# Mutating a minibinder against thioredoxin

The target is a thioredoxin from an unclassified member of the Bacteroidota, possibly one domain of a longer protein. Thioredoxins use a pair of cysteines to reduce disulfides in other proteins.

Target sequence: MEVISLTESTFDDNIKSGIVLVDFWAKWCMPCRIQSPIIEKVSTEMVGKASVFKLDIDKNPSIADRFNIQSIPTIIIFKDGKPIGQFVGITEKADIVSAIEKLSSNKLL

The binder is a three-helix minibinder of 77 residues.

Starting binder sequence: EEESEEEEEEYERELEMLEKQGVTDEEIEKIMEEMEENMEEYRRRKSKNPRYRRIFRREMRQFMMFMAVFRRRRRRR

Predicted starting complex, target first:
Amino acid sequence: MEVISLTESTFDDNIKSGIVLVDFWAKWCMPCRIQSPIIEKVSTEMVGKASVFKLDIDKNPSIADRFNIQSIPTIIIFKDGKPIGQFVGITEKADIVSAIEKLSSNKLL
Amino acid sequence: EEESEEEEEEYERELEMLEKQGVTDEEIEKIMEEMEENMEEYRRRKSKNPRYRRIFRREMRQFMMFMAVFRRRRRRR
Repeated sequence: MEVISLTESTFDDNIKSGIVLVDFWAKWCMPCRIQSPIIEKVSTEMVGKASVFKLDIDKNPSIADRFNIQSIPTIIIFKDGKPIGQFVGITEKADIVSAIEKLSSNKLL
Repeated sequence: EEESEEEEEEYERELEMLEKQGVTDEEIEKIMEEMEENMEEYRRRKSKNPRYRRIFRREMRQFMMFMAVFRRRRRRR
């Protein structure tokens, strides 16, 4: 499943509710290019559990500045608009899925 | 010794993780080649934002190190 790209105008509306993962990337970032198919698999597996997006830091610098992005790829996981988890560097699908599931279940307890 | 030895070990572990996920050496090589072909264009399109210039420079340095480790590892295989 192709991952939808957010922009400065669509970012806030898409992260404000539920579990949302955003992959911060750029074309000139090799590990980001390797991470991309992993993120697509996460998106497919997490249908109904979390929304998965990507954000190009070259095209959307104000969003990258807001979250103080210092390195890419960076994954930020939001819950109801608040950043609650982060991975820096290439991250395995299993670790991402586990983090989403762990962060979801904390509210159910 | 040098900080680069610790970085090389980290890249070796990263390559092992990619192998575990089924990312082939051929796929990595193609991405590296595409990036090398476009590198001058990326450098010319400097962002006005100083933060992104710093991130870009850091990524280029890390890319060069990653390539060196990958190519050394591939020659051993």

The site runs from the target's K27, W28 and C29 loop into the helix bearing M30, R33 and I34. Around these lie I57, D58, P61, D65, the N68 to I72 loop and I90.

All structures here are computed, and each effect on binding reflects a structure predictor's rating of the interface, not a measurement. Every trial mutates the current lead, initially the starting binder, and is compared with it.

## Trial 1: I to V at position 28, E to I at position 59

What follows from trimming a side chain in helix 2 and removing a charge in helix 3?

Prediction: affinity is about unchanged, and neither mutation is kept. Binder position 28 only grazes the target's M30 as I, and M30 and I34 as V. Binder I59 lies against the target's W28 and I72, as E59 does, and adds C29. The charge at 59 appears dispensable here.

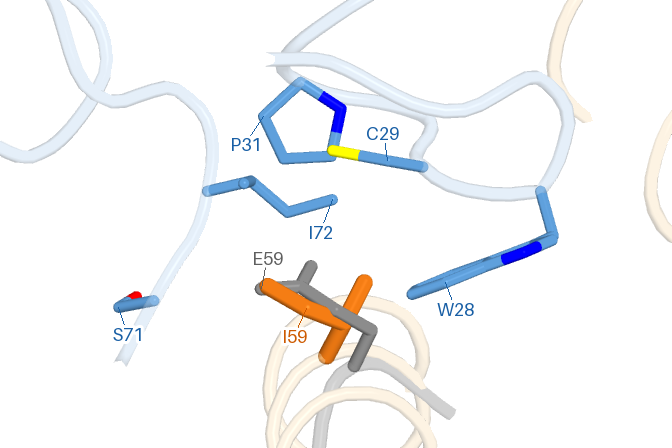
E to I at position 59 near the target's W28, C29 and I72, with the old side chain gray, the new one orange and target residues blue. Only one of the repeated predictions is pictured each time, with dashes for its possible hydrogen bonds; a bond that most other predictions lack is treated as absent in the text.

## Trial 2: Q to M at position 21, E to D at position 59

How does the binder fare with a less polar residue in helix 1 and a shorter acid in helix 3?

Prediction: it scores below the current lead, which stays. Binder Q21 rests on the target's E92, and E59 on W28 and I72, but the mutant cannot be placed reliably. Aspartate may be too short to cover those hydrophobic residues, though either mutation could be responsible.

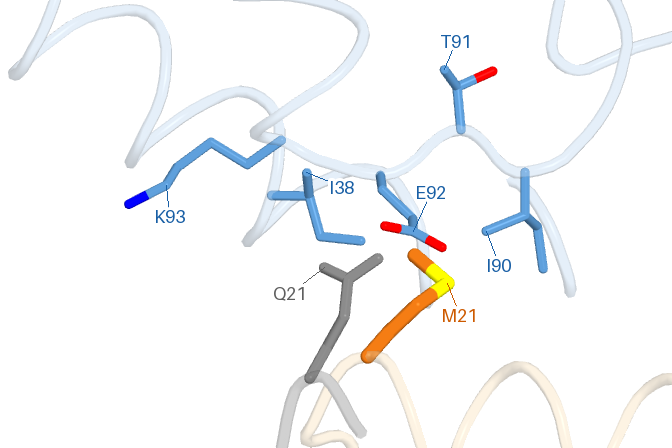
Q to M at position 21, with the target's I38, I90 and E92.

## Trial 3: F to A at position 56

What happens when this helix 3 ring shrinks to a methyl group?

Prediction: affinity falls, and F56 is retained. Binder F56 sits against the target's W28, while the mutant has no dependable pose. The tryptophan probably needs more cover than alanine supplies.

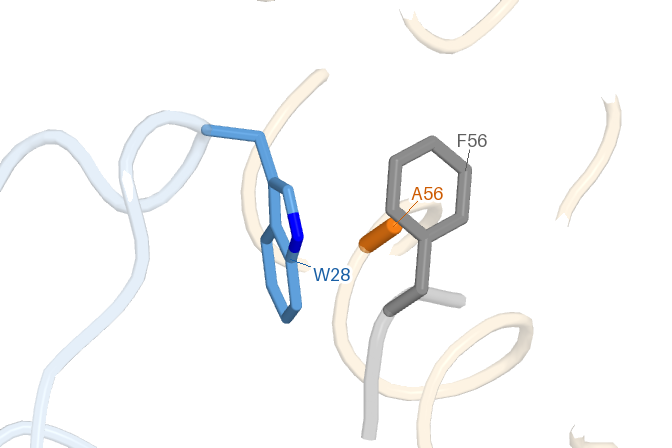
F to A at position 56, with the target's W28.

## Trial 4: E to Q at position 14

Does swapping an acid for its amide in helix 1 matter?

Prediction: affinity rises sharply, and the mutant becomes the current lead. Binder E14 hardly reaches the target's I90, whereas Q14 nestles against both I34 and I90.

The rest of helix 1 follows. Binder M17 gains the target's I34, and Q21 meets P37 and hydrogen-bonds to the I34 backbone. Both leave the target's E92, and binder L18 leaves I90. Burying a charge is costly, so the neutral amide plausibly lets the helix settle onto the isoleucines.

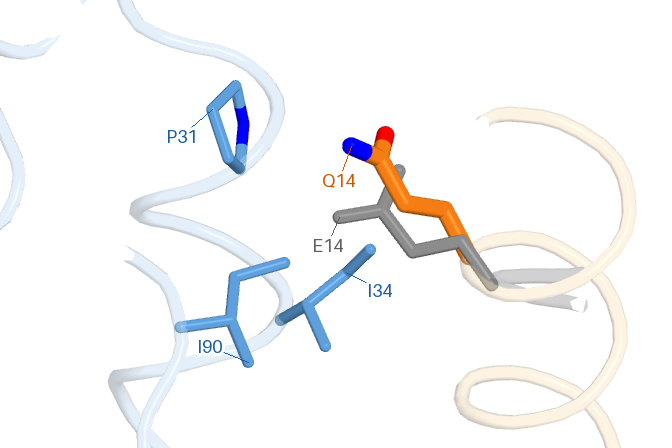
E to Q at position 14, with the old binder laid onto the new pose and the target's P31, I34 and I90.

## Trial 5: R to K at position 51, Y to A at position 52

What comes of making two neighbors in helix 3 smaller?

Prediction: the pair scores far below the current lead and is dropped. Binder K51 keeps arginine's hydrogen bond to the target's N68 but loses the salt bridge to D65. Binder Y52 covers the target's I57, P61 and A64, whereas A52 merely brushes W28, I57 and D58. Binder Q14 and M17 also slip off the target's I34. Lost packing is a likely contributor, but the mutations cannot be separated.

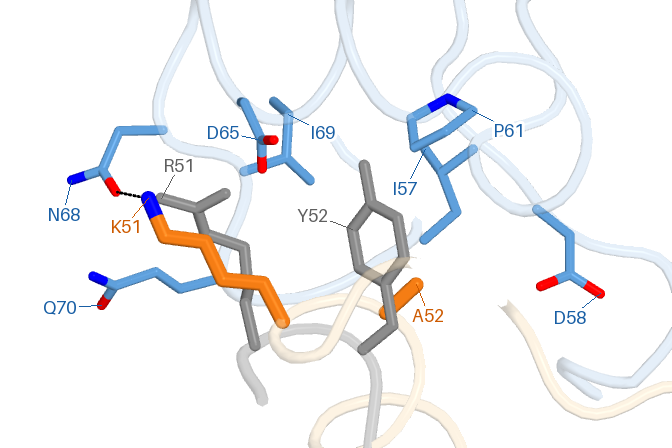
R to K at position 51 and Y to A at position 52, with the target's I57, P61, D65 and N68.

## Trial 6: R to Y at position 51, F to M at position 66

And if helix 3 gains a ring at one position and loses one at another?

Prediction: affinity drops steeply, so the current lead stands. Before the change, binder R51 engages the target's D65 and N68, and F66 leans on M30. The mutant gives no trustworthy pose to show which change matters more.

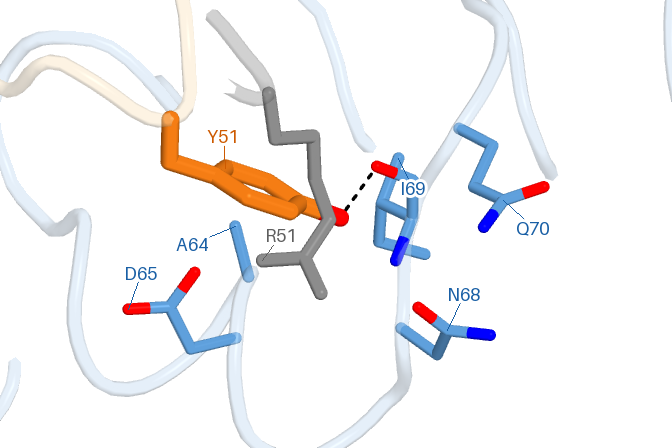
R to Y at position 51, with the target's D65 and N68.

## Trial 7: Y to F at position 11, M to I at position 35

What does removing a hydroxyl in helix 1 do alongside a branched residue in helix 2?

Prediction: the mutant scores above the current lead and replaces it. Binder position 11 has no lasting target contact in either form. Binder I35 keeps methionine's contacts with the target's W28, M30 and R33, but loses C29, as does binder E59. The contacts do not explain the gain. A less flexible residue at 35, or a change within the binder at 11, might contribute.

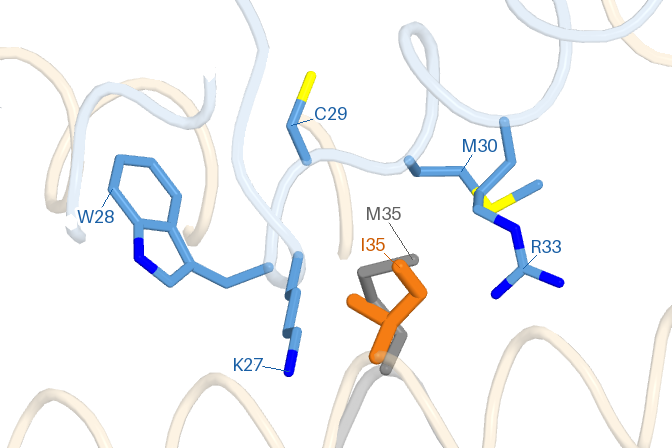
M to I at position 35, with the target's W28, C29, M30 and R33.

## Trial 8: L to N at position 18, I to F at position 31

How do a polar residue in helix 1 and a bulkier one in helix 2 fare together?

Prediction: a large fall in affinity leaves the current lead in place. Binder N18 touches the target's I34 as leucine does, and F31 adds I34 to isoleucine's contacts with M30 and R33. However, binder Q14, M17 and Q21 lose their hold on that same isoleucine. The ring may crowd helix 1, or asparagine may suit the hydrophobic surface poorly.

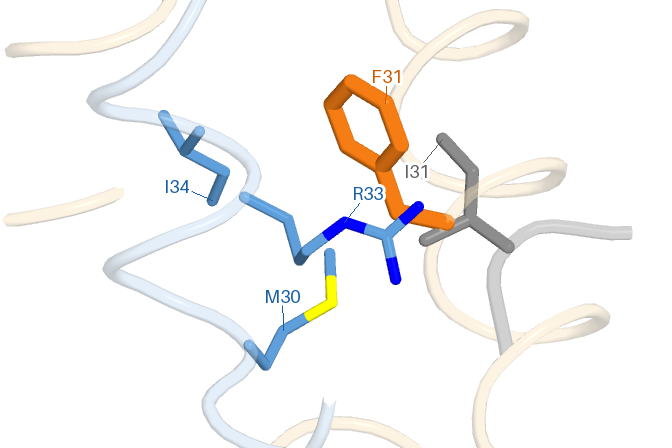
I to F at position 31, with the target's M30, R33 and I34.

## Trial 9: F to A at position 56

How does this mutation behave in the current lead?

Prediction: affinity falls again, and F56 stays. Binder A56 still touches the target's W28, and binder E41 gains a salt bridge to the target's K27. Neither seems to make up for the surface a ring buries.

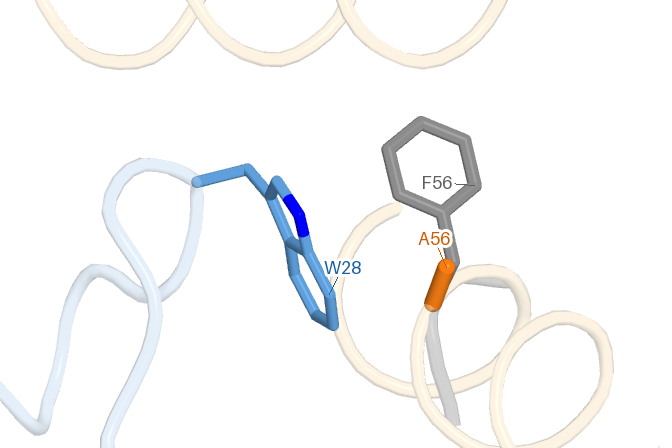
F to A at position 56, with the target's W28.

## Trial 10: Y to F at position 42, Y to L at position 52

What if tyrosines in helices 2 and 3 give way to purely hydrophobic residues?

Prediction: affinity rises, making this the current lead. Binder F42 preserves the contacts with the target's W28 and D58. Binder L52 keeps the target's I57 and P61 and adds D58, giving up A64 and tyrosine's hydrogen bonds to P61 and D65.

Nearby, binder N49 now hydrogen-bonds to the target's D65, and R51 settles against A64 and N68. Leucine may leave these neighbors more room, though the gain belongs to the pair of mutations.

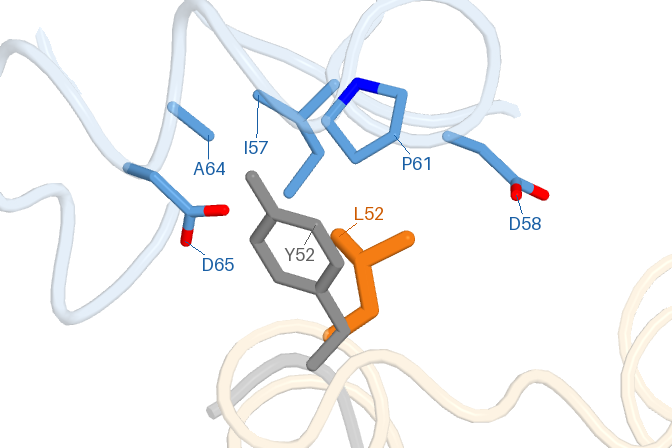
Y to L at position 52, with the target's I57, D58, P61, A64 and D65.

## Trial 11: L to K at position 18, F to R at position 56

What is the effect of positive charges in helices 1 and 3?

Prediction: the mutant scores far below the current lead and is set aside. Binder R56 stays on the target's W28 and adds a salt bridge to D58. Binder K18, unlike leucine, only skims the target's I34, and Q14 and M17 lose it too. The new ion pair apparently cannot offset the weaker hydrophobic packing.

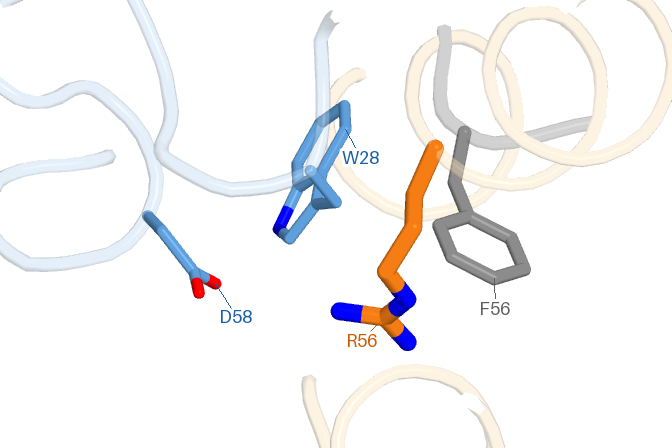
F to R at position 56, with the target's W28 and D58.

## Trial 12: F to Y at position 66

Does one added hydroxyl in helix 3 make a difference?

Prediction: affinity falls, so F66 remains. Binder Y66 keeps the target's M30 and also reaches P31, but binder Q14, M17 and Q21 lose their contacts with the target's I34. The hydroxyl may sit poorly on this nonpolar patch and displace helix 1.

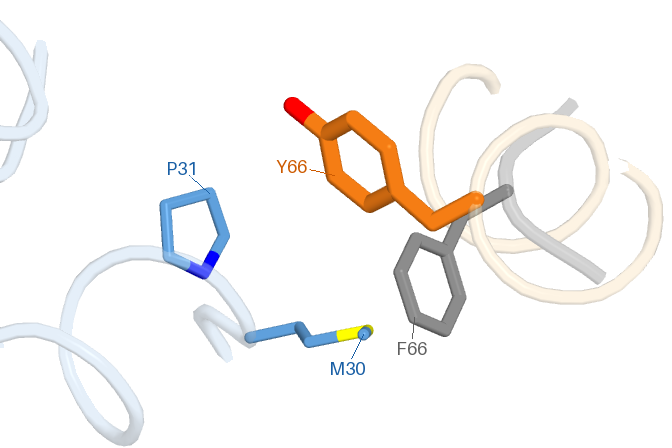
F to Y at position 66, with the target's M30 and P31.

## Trial 13: E to Q at position 34, E to M at position 59

What happens when acids in helices 2 and 3 become neutral?

Prediction: affinity falls a long way, and both mutations are discarded. At binder position 34, the salt bridge to the target's R33 becomes a hydrogen bond. Binder M59 adds the target's P31 to glutamate's contacts with W28, C29 and I72. Once more, binder Q14 and M17 leave the target's I34, which may matter more than either local change.

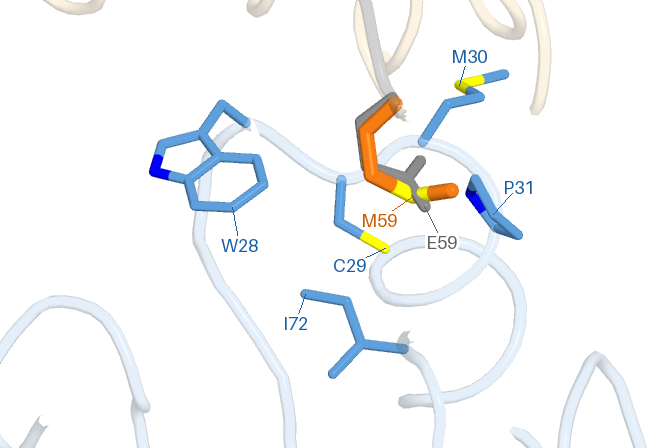
E to M at position 59, with the target's W28, C29, P31 and I72.

## Trial 14: F to M at position 63

Can a flexible hydrophobic chain stand in for this helix 3 ring?

Prediction: it scores far below the current lead, which keeps F63. The ring presses on the target's M30, whereas binder M63 finds no stable partner. Binder Q21 also loses its hydrogen bond to the target's I34 backbone. A broad, rigid side chain seems important here.

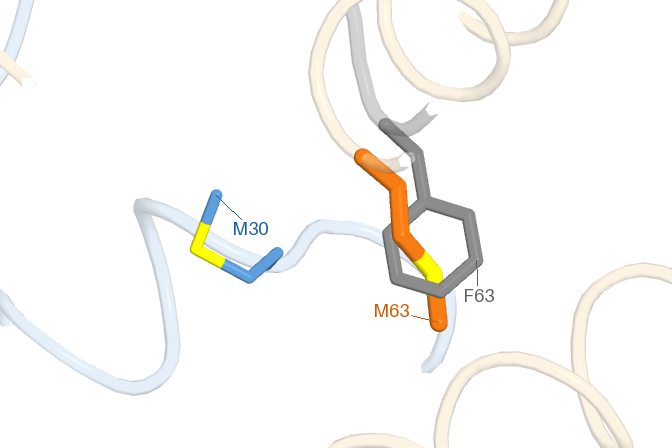
F to M at position 63, with the target's M30.

## Trial 15: R to Y at position 51, R to A at position 54

How does helix 3 respond to losing two arginines?

Prediction: affinity holds roughly level, and the current lead stays. Binder Y51 only grazes the target's D65, giving up arginine's salt bridge and its hydrogen bonds to N68 and the I69 backbone. Position 54 has no regular target contact either way. Binder M39 and L52 gain the target's W28, perhaps compensating. R51 thus looks replaceable here, which hints at F to M at position 66 as the problem in trial 6, although that trial uses an earlier lead.

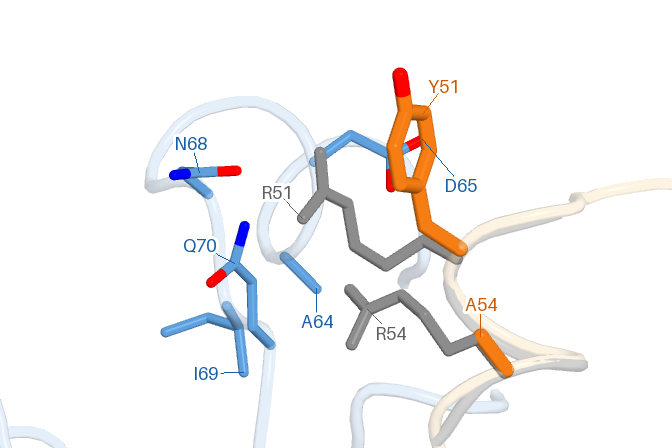
R to Y at position 51 and R to A at position 54, with the target's D65, N68 and I69.

## Trial 16: E to G at position 34, F to I at position 56

What follows from deleting a side chain in helix 2 and replacing a ring with a branched chain in helix 3?

Prediction: the mutant scores about even with the current lead and is not adopted. Binder G34 loses the salt bridge to the target's R33, while I56 stays against W28. The bridge seems optional, so its loss alone is unlikely to explain trial 13. Unlike alanine, isoleucine may be large enough to cover the tryptophan.

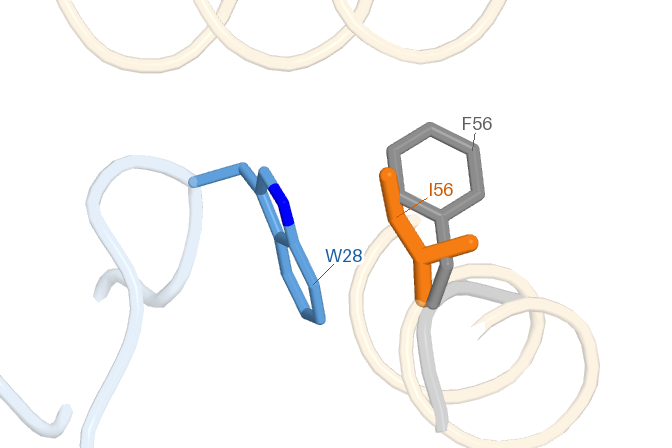
F to I at position 56, with the target's W28.

## The final design

The overall best is the trial 10 design, which scores far above the start with a confidently predicted interface. It carries Y to F at positions 11 and 42, E to Q at position 14, M to I at position 35 and Y to L at position 52.

Final binder sequence: EEESEEEEEEFERQLEMLEKQGVTDEEIEKIMEEIEENMEEFRRRKSKNPRLRRIFRREMRQFMMFMAVFRRRRRRR

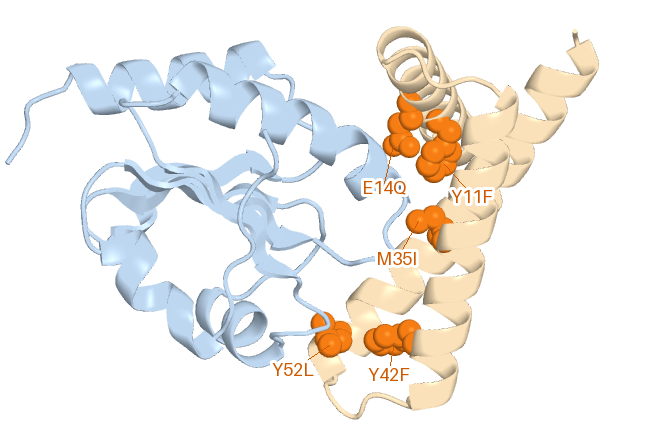
The whole final complex, with the target pale blue, the binder pale orange and side chains that differ from the start as orange spheres.

## What this target wants

The predictions favor hydrophobic cover for the target's W28 and M30. Binder I35, F42, I55, F56 and E59 surround W28, while I31, I35, F63 and F66 meet M30. Position 56 seems to need a sizable hydrophobic residue, and phenylalanine does best among the residues tried at 63 and 66. Leucine at 52 suits the target's I57 and P61.

They also favor an uncharged face of helix 1 on the target's I34 and I90, built from binder Q14, M17 and L18, with Q21 hydrogen-bonding to the I34 backbone. Several lower-scoring mutants lose this arrangement even as they gain contacts elsewhere. The salt bridges from binder E34 and R51 appear more negotiable.

The predictions argue against an acid at binder position 14, alanine at 56, methionine at 63 and tyrosine at 66. Polar or charged residues at 18 and alanine at 52 also look unfavorable, though these are tested only alongside other mutations.